Single-residue changes in a minibinder against a Bacillaceae competence protein

The target was a competence protein from Bacillaceae, possibly a single domain of it.

Target sequence: MKILENYKITTDTMALVEEYHQDYNSIIYDKNGTYYSKQTVRSLLNEACIERISTYDGRIKAVRQRFPYRKKTPLVICLQERICAFPTTSPDNYGCKWIFPYHLHMGTMKDGQLIASFKNGVQLTLSCSFYVFNRQRERTANCLNYFESNLSN

Starting binder sequence: MSKKEDLTNSEKKQFKEFMEGFPKEAVKELNKFIERAKEARSGTGDMTIEEALEEFERKVKKKSKGVPKNFVDDLMDDAEEFLED

Backbone model:
């Protein structure tokens, strides 16, 4: 198991999971493989925003100024590359996962638990309901569509 | 329960299983609430939305002993967000 220190979110990033381990702080599900990183999920997200001359907090605030998504607010990272993600629970909650919906295939309920399946066959167990999962997908799509249309105008 | 550093392997396993089990039970209760609320909105249910919410809150409070507050708060927020939709 190799441990990264400088992973950067790209169009290949599928999901980010916080892990409080002695050697790493996040698990990164990427189309090219599963990586373990010393970076926290918040720092991964914030650095991606900084690369676009913004911050995590700034992008969350922008979404909240246009949408009533006060909790579990989706993050729009890059409109041009269509990189955006939603949290499955409150970001402060143990077990919160950040999902990049471009890579999602489907969500399936199994024995009361939600399993997210990505297009490449990777599966994650989520601690949110099917309703919340689908609502988060819809919210993220709404954000992307809204901000993309404003760039065209 | 002992301090974290004094826990046996068995105790650590039990704590982990407990923390993994509550989200599953909580999601089941949230799904029941959502279905009851949908039925109430369509006029086909045997509960009002208020009755369904009270039952949901009662079940979650009963099942949440020892669960960190932020998990419970997040679950309640999900129910509130559904009602606001």
């Amino acid at each position: 198991m190799k441990i990264l220190e400088n992973y950067k979110i790209t169009t290949d990033t599928m999901a980010l999971v916080e892990e409080y381990h002695q050697d790493y702080n996040s698990i990164i599900y990427d189309k090219n493989g599963t990586y373990y990183s010393k970076q926290t999920v918040r720092s991964l997200l914030n650095e991606a925003c900084i690369e676009r001359i913004s911050t995590y907090d700034g992008r969350i605030k922008a979404v909240r100024q246009r949408f009533p998504y006060r909790k579990k607010t989706p993050l729009v990272i890059c409109l041009q590359e269509r990189i955006c993600a939603f949290p499955t629970t409150s970001p402060d909650n143990y077990g919160c996962k950040w999902i990049f919906p471009y890579h999602l295939h489907m969500g399936t309920m199994k024995d009361g638990q939600l399993i997210a399946s990505f297009k490449n066959g990777v599966q994650l167990t989520l601690s949110c309901s099917f309703y919340v999962f689908n609502r988060q997908r819809e919210r993220t799509a709404n954000c992307l569509n809204y901000f993309e249309s404003n760039l065209s105008n | 329960m002992s301090k974290k550093e004094d826990l046996t392997n068995s105790e650590k396993k039990q704590f982990k299983e407990f923390m993994e089990g509550f989200p599953k039970e909580a999601v089941k209760e949230l799904n029941k609430f959502i279905e009851r609320a949908k039925e109430a909105r369509s006029g086909t249910g045997d509960m009002t939305i208020e009755e369904a919410l009270e039952e949901f809150e009662r079940k979650v409070k009963k099942k949440s002993k020892g669960v960190p507050k932020n998990f419970v708060d997040d679950l309640m927020d999900d129910a509130e967000e559904f009602l606001e939709d």

All structures and binding outcomes described here were predicted computationally rather than measured.

The first variant changed N to I at position 31 of the starting binder, which served as the initial reference. The complex was predicted to form less readily. N31, in helix 1, had only grazed target M109 and S129. The variant could not be placed reliably on the target, so the effect of the branched, nonpolar side chain could not be traced to any contact.

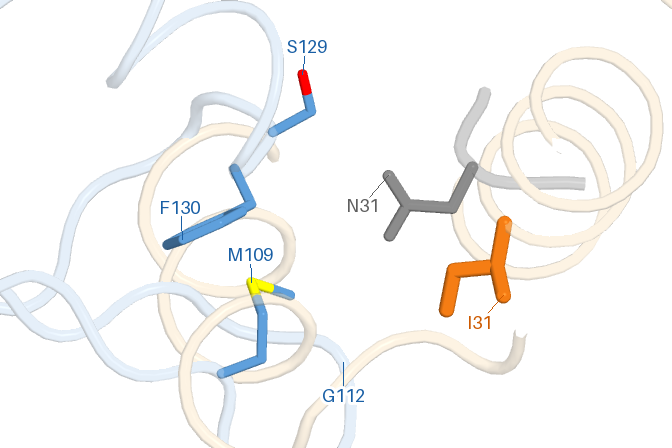
N to I at position 31, with the variant overlaid on the earlier design's pose near target M109, G112, S129 and F130; the old side chain is gray, the new one orange and the target residues blue. Dashes in these pictures mark polar contacts in a single prediction; only those that persist from model to model count as bonds in the text.

Following a change of I to T at position 34, predicted binding was essentially unaltered. I34, in helix 1, had rested against target Y131, whereas the smaller threonine made no lasting contact. Elsewhere, binder K16 met target Y94 and binder L30 settled against target S129. The isoleucine contact appeared dispensable or was offset by these gains. The reference was retained.

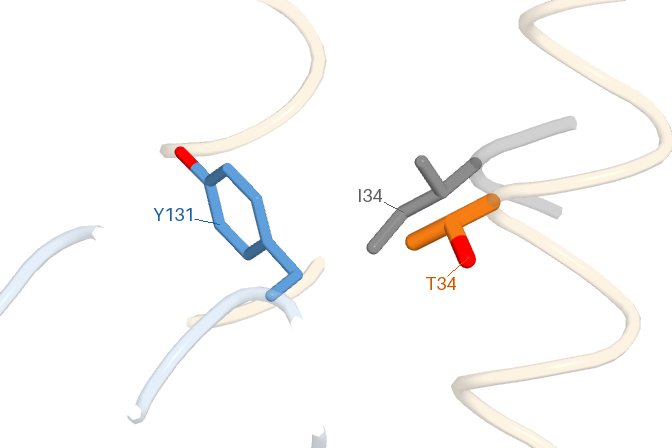
I to T at position 34, shown with target Y131.

For D to T at position 74, predicted binding deteriorated relative to the reference. D74, in helix 3, had formed a hydrogen bond with the backbone of S90 in a target loop. No dependable binding pose emerged for the variant. Threonine is shorter and uncharged, and may have been a poor substitute for the carboxylate.

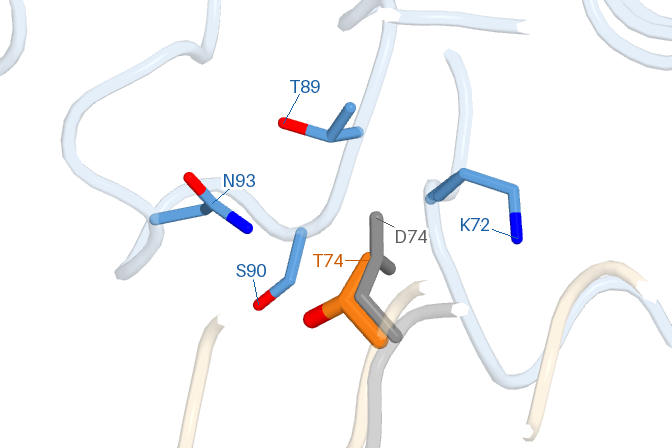
D to T at position 74, shown with target K72, T89, S90 and N93.

The result of changing P to L at position 23 was a large improvement in predicted binding. P23, in helix 1, had made only marginal contact with target S127, while leucine lay firmly against it. Further away, binder K4 reached target Y20, and binder N9 gained a hydrogen bond with target Q22. Leucine has greater reach than proline and restores a backbone amide hydrogen, so better surface contact and an altered helix geometry may both have contributed. This variant became the reference.

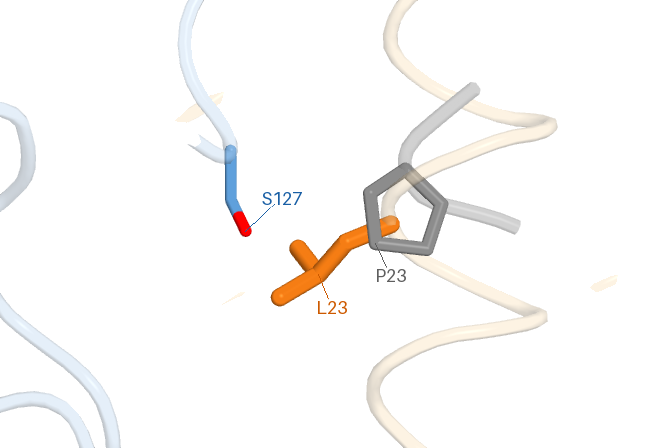
P to L at position 23, shown with target S127.

Compared with the new reference, the binder carrying D to H at position 74 showed a loss of predicted affinity. In this reference, D74 formed a salt bridge with target K72 as well as its hydrogen bond to the S90 backbone. Histidine lay against target S90 and N93 but made neither polar interaction. Binder E81 paired with K72 instead, and binder L23 reached target Y94, without making up the loss. As with threonine, removal of the negative charge was a plausible cause.

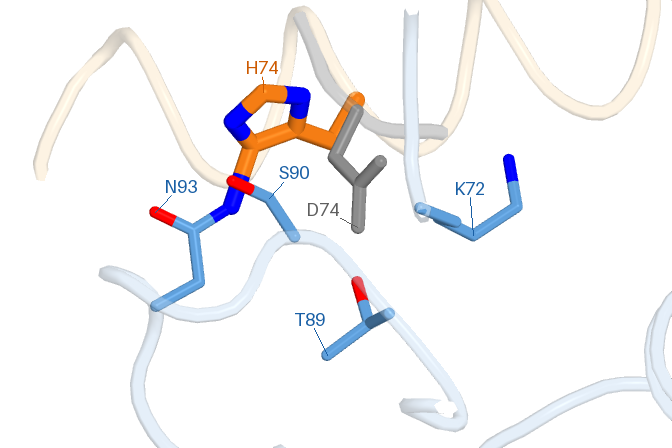
D to H at position 74, shown with target K72, T89, S90 and N93.

With L changed to Q at position 30, the complex was predicted to form more readily. L30, in helix 1, had only brushed target S129. Glutamine made close contact with that serine and formed a hydrogen bond to it, and binder K28 came to rest on target G112. An amide can pair with a small polar residue in a way that leucine cannot, which probably explained the gain. The change was carried forward with L23 as the new reference.

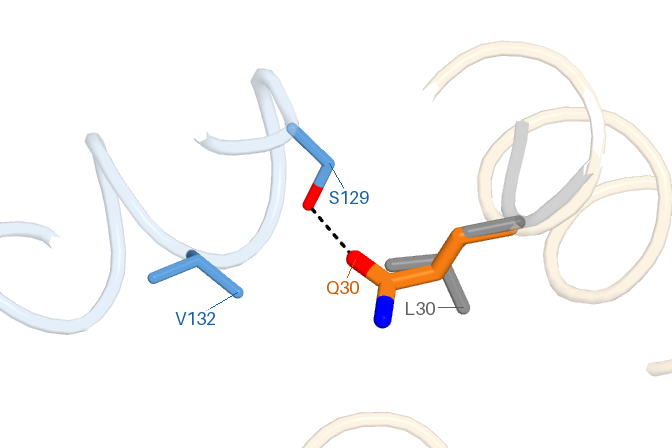
L to Q at position 30, shown with target S129 and V132.

After a change of E to D at position 20, predicted binding was reduced. Binder E20, in helix 1, had no persistent partner, whereas aspartate contacted target Y94 and formed a hydrogen bond with it. Binder K4 also gained a salt bridge to target E18, while binder D74 lost its close fit against target S90. The added contacts did not account for the decline. Aspartate's lower helix propensity or the loosening at S90 may have outweighed them.

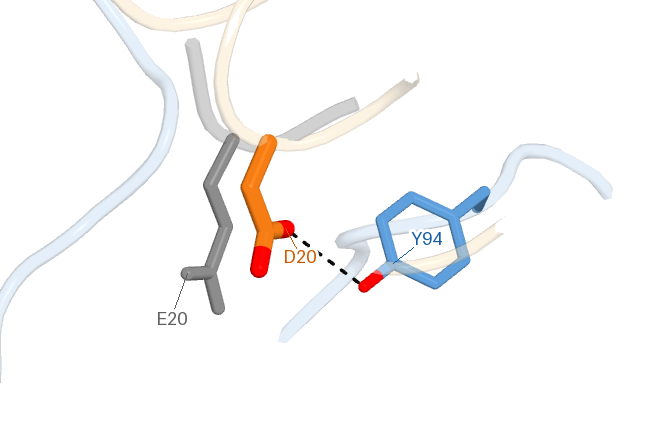
E to D at position 20, shown with target Y94.

N to I at position 31 was then tested on the current reference, and predicted binding deteriorated sharply. N31 had lightly touched target M109, S129 and F130. Isoleucine pressed against M109, and binder K4 paired with target E18, but binder K28 lost its contact with target G112 and binder D74 sat less closely against target S90. Since isoleucine was unfavorable in both backgrounds, its rigid, branched shape or lack of polarity probably disturbed the seating of helix 1, despite the nonpolar partner nearby.

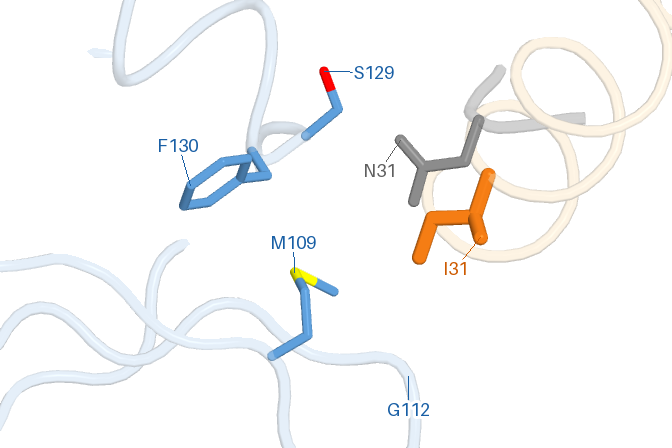
N to I at position 31, shown with target M109, G112, S129 and F130.

Changing D to N at position 74 led to a large drop in predicted binding. Asparagine stayed against target S90, but gave up the K72 salt bridge and the S90 backbone hydrogen bond, bonding to target N93 instead. Binder D78 and E81 both lost salt bridges to target R135, with E81 turning to K72 and binder D85 taking up R135. In helix 1, L23 reached target Y94 and V27 left target S129. Because asparagine nearly matches aspartate in shape, this variant pointed most directly to the charge as the feature missing from all three replacements.

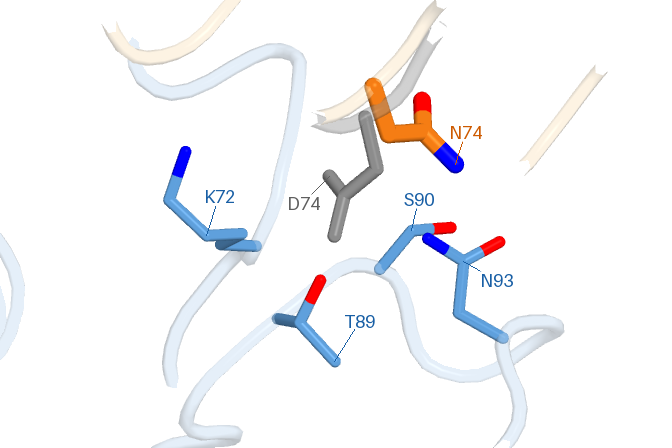
D to N at position 74, shown with target K72, T89, S90 and N93.

Relative to the reference, the binder with K to M at position 16 lost predicted affinity. K16, in helix 1, had formed a salt bridge with target E19 and leaned on target Y94. Methionine lay against target Y20 and G95 instead. Binder K13 took over the pairing with E19, and binder N9 gained contacts with target Y20 and the H21 backbone. However, binder K4 and F15 parted from Y20, and binder K28 from target G112. The lysine's charge may have held this end of the helix in a more favorable position.

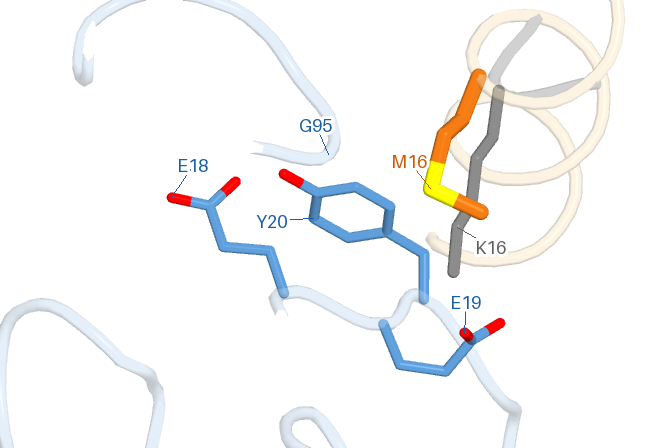
K to M at position 16, with the old binder overlaid on the new pose near target E18, E19, Y20 and G95.

When I was changed to K at position 34, the complex was predicted to form far less readily. I34 had rested on target Y131, and the lysine variant yielded no trustworthy pose. Threonine had been tolerated in the starting binder without that contact, so its loss alone seemed an insufficient explanation. A long, positively charged side chain was more likely to be the problem.

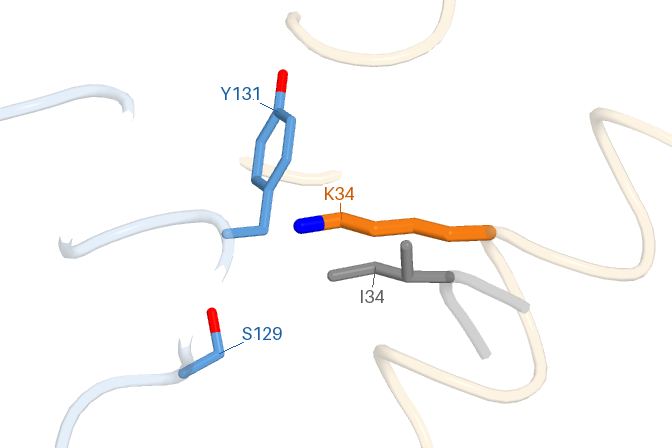
I to K at position 34, shown with target S129 and Y131.

Following N to K at position 9, predicted binding was about the same. N9, early in helix 1, had lain against target Q22, which lysine only skimmed. This contact appeared to contribute little, and the change was not kept.

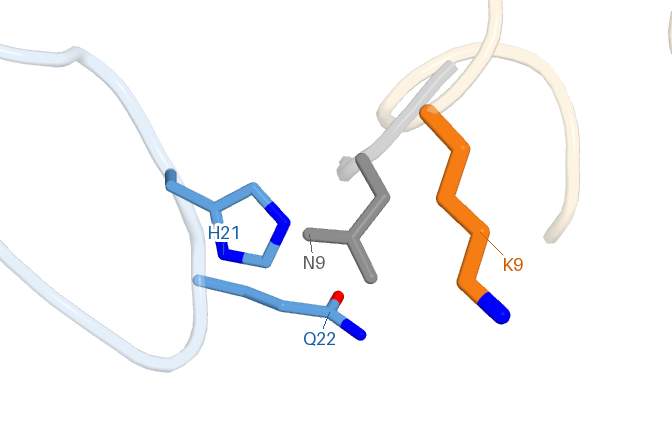
N to K at position 9, shown with target H21 and Q22.

For F to N at position 71, predicted binding improved over the reference. F71, in helix 3, had lain across target N93 and Y94, whereas asparagine formed a hydrogen bond with the Y94 backbone. Nearby, binder D74 sat less closely against target S90 and moved its hydrogen bond from that residue's backbone to its side chain. Binder V27 shifted from target S129 to S127, and binder N31 closed onto S129. The exposed backbone of this target loop seemed better served by a small polar partner than by an aromatic ring. This variant became the reference, retaining L23 and Q30.

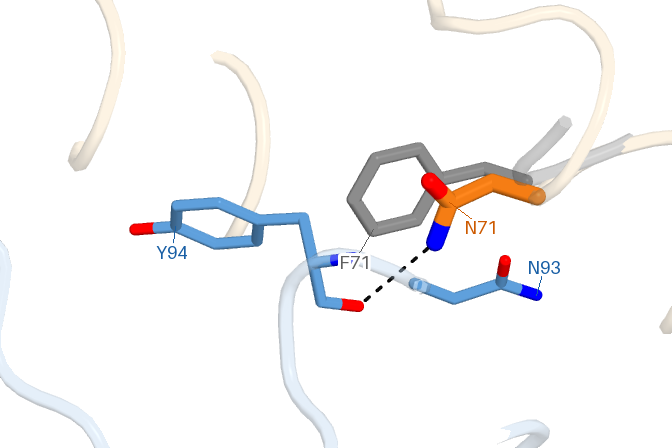
F to N at position 71, shown with target N93 and Y94.

With K to R at position 38, predicted binding held steady. Neither side chain at this helix 1 position engaged the target consistently, and the charge was conserved. Binder E81 gained a salt bridge to target R139 and binder D85 lost close contact with target Y131, to no clear net effect. The reference stood.

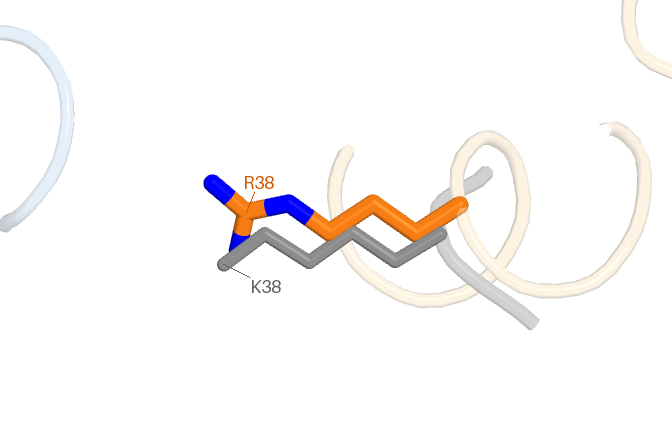
K to R at position 38, with no target residue close enough to be drawn.

Against the same reference, the binder carrying L to W at position 7 showed no appreciable change in predicted affinity. L7, in the loop before helix 1, had rested on target Y20. The bulkier tryptophan found no stable partner, while binder E81 again paired with target R139. The leucine contact appeared to be peripheral, and the change was not adopted.

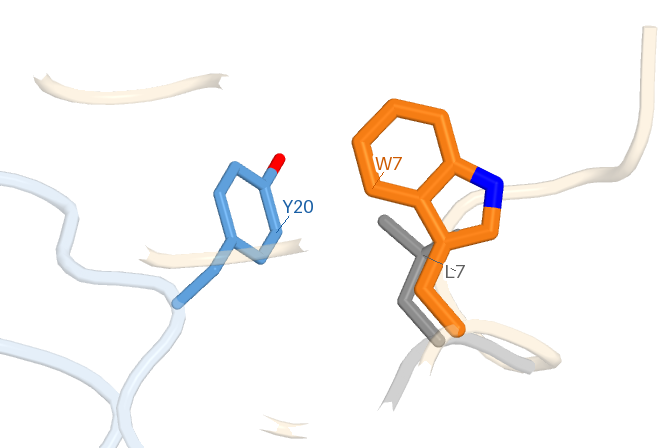
L to W at position 7, shown with target Y20.

With K changed to Q at position 24, the complex was predicted to form about as readily. Both side chains lay against target Q113 from helix 1, suggesting that this contact did not need a positive charge. Lysine was retained.

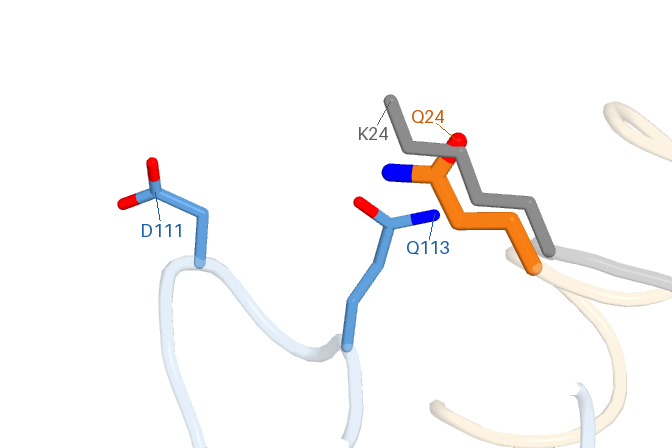
K to Q at position 24, shown with target D111 and Q113.

The best design combined P to L at position 23, L to Q at position 30 and F to N at position 71. It was predicted to bind far better than the starting binder, and its interface was modelled with confidence.

Final binder sequence: MSKKEDLTNSEKKQFKEFMEGFLKEAVKEQNKFIERAKEARSGTGDMTIEEALEEFERKVKKKSKGVPKNNVDDLMDDAEEFLED

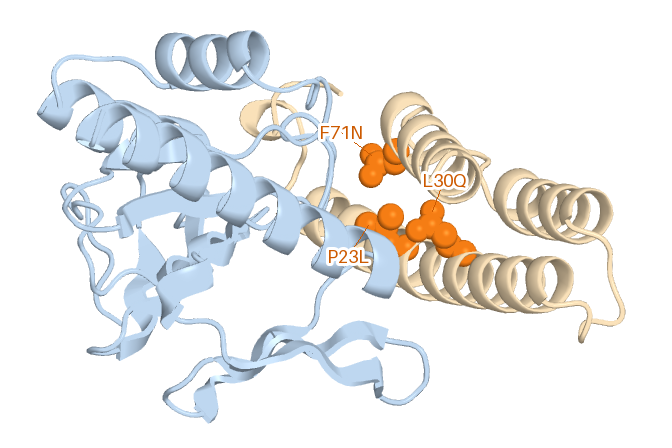
The whole final complex, with the target in pale blue, the binder in pale orange and the side chains that differ from the start as orange spheres.

Overall, the predictions favored a binder that followed the target's S127 to Y131 segment with helix 1 and presented acidic residues from helix 3. In helix 1, they favored leucine at position 23 against target S127, a hydrogen-bonding glutamine at 30 against S129, asparagine over isoleucine at 31, and lysine at 16 opposite E19. Position 34, beside target Y131, accepted either of the uncharged residues isoleucine and threonine. In helix 3, they favored a small amide at 71 for the target Y94 backbone and aspartate at 74 for K72 and S90. Binder D77, D78 and E81 formed further salt bridges with target K71, K72 and R135, and binder F82 and D85 met Y131, although these positions were not varied.

The predictions argued against removing the charge at binder positions 74 or 16, placing isoleucine at 31 or lysine at 34, and shortening E20 to aspartate. Positions 7, 9, 24 and 38 tolerated the changes tested. A new contact was not sufficient by itself, since several variants gained one while losing others and were predicted to bind less well.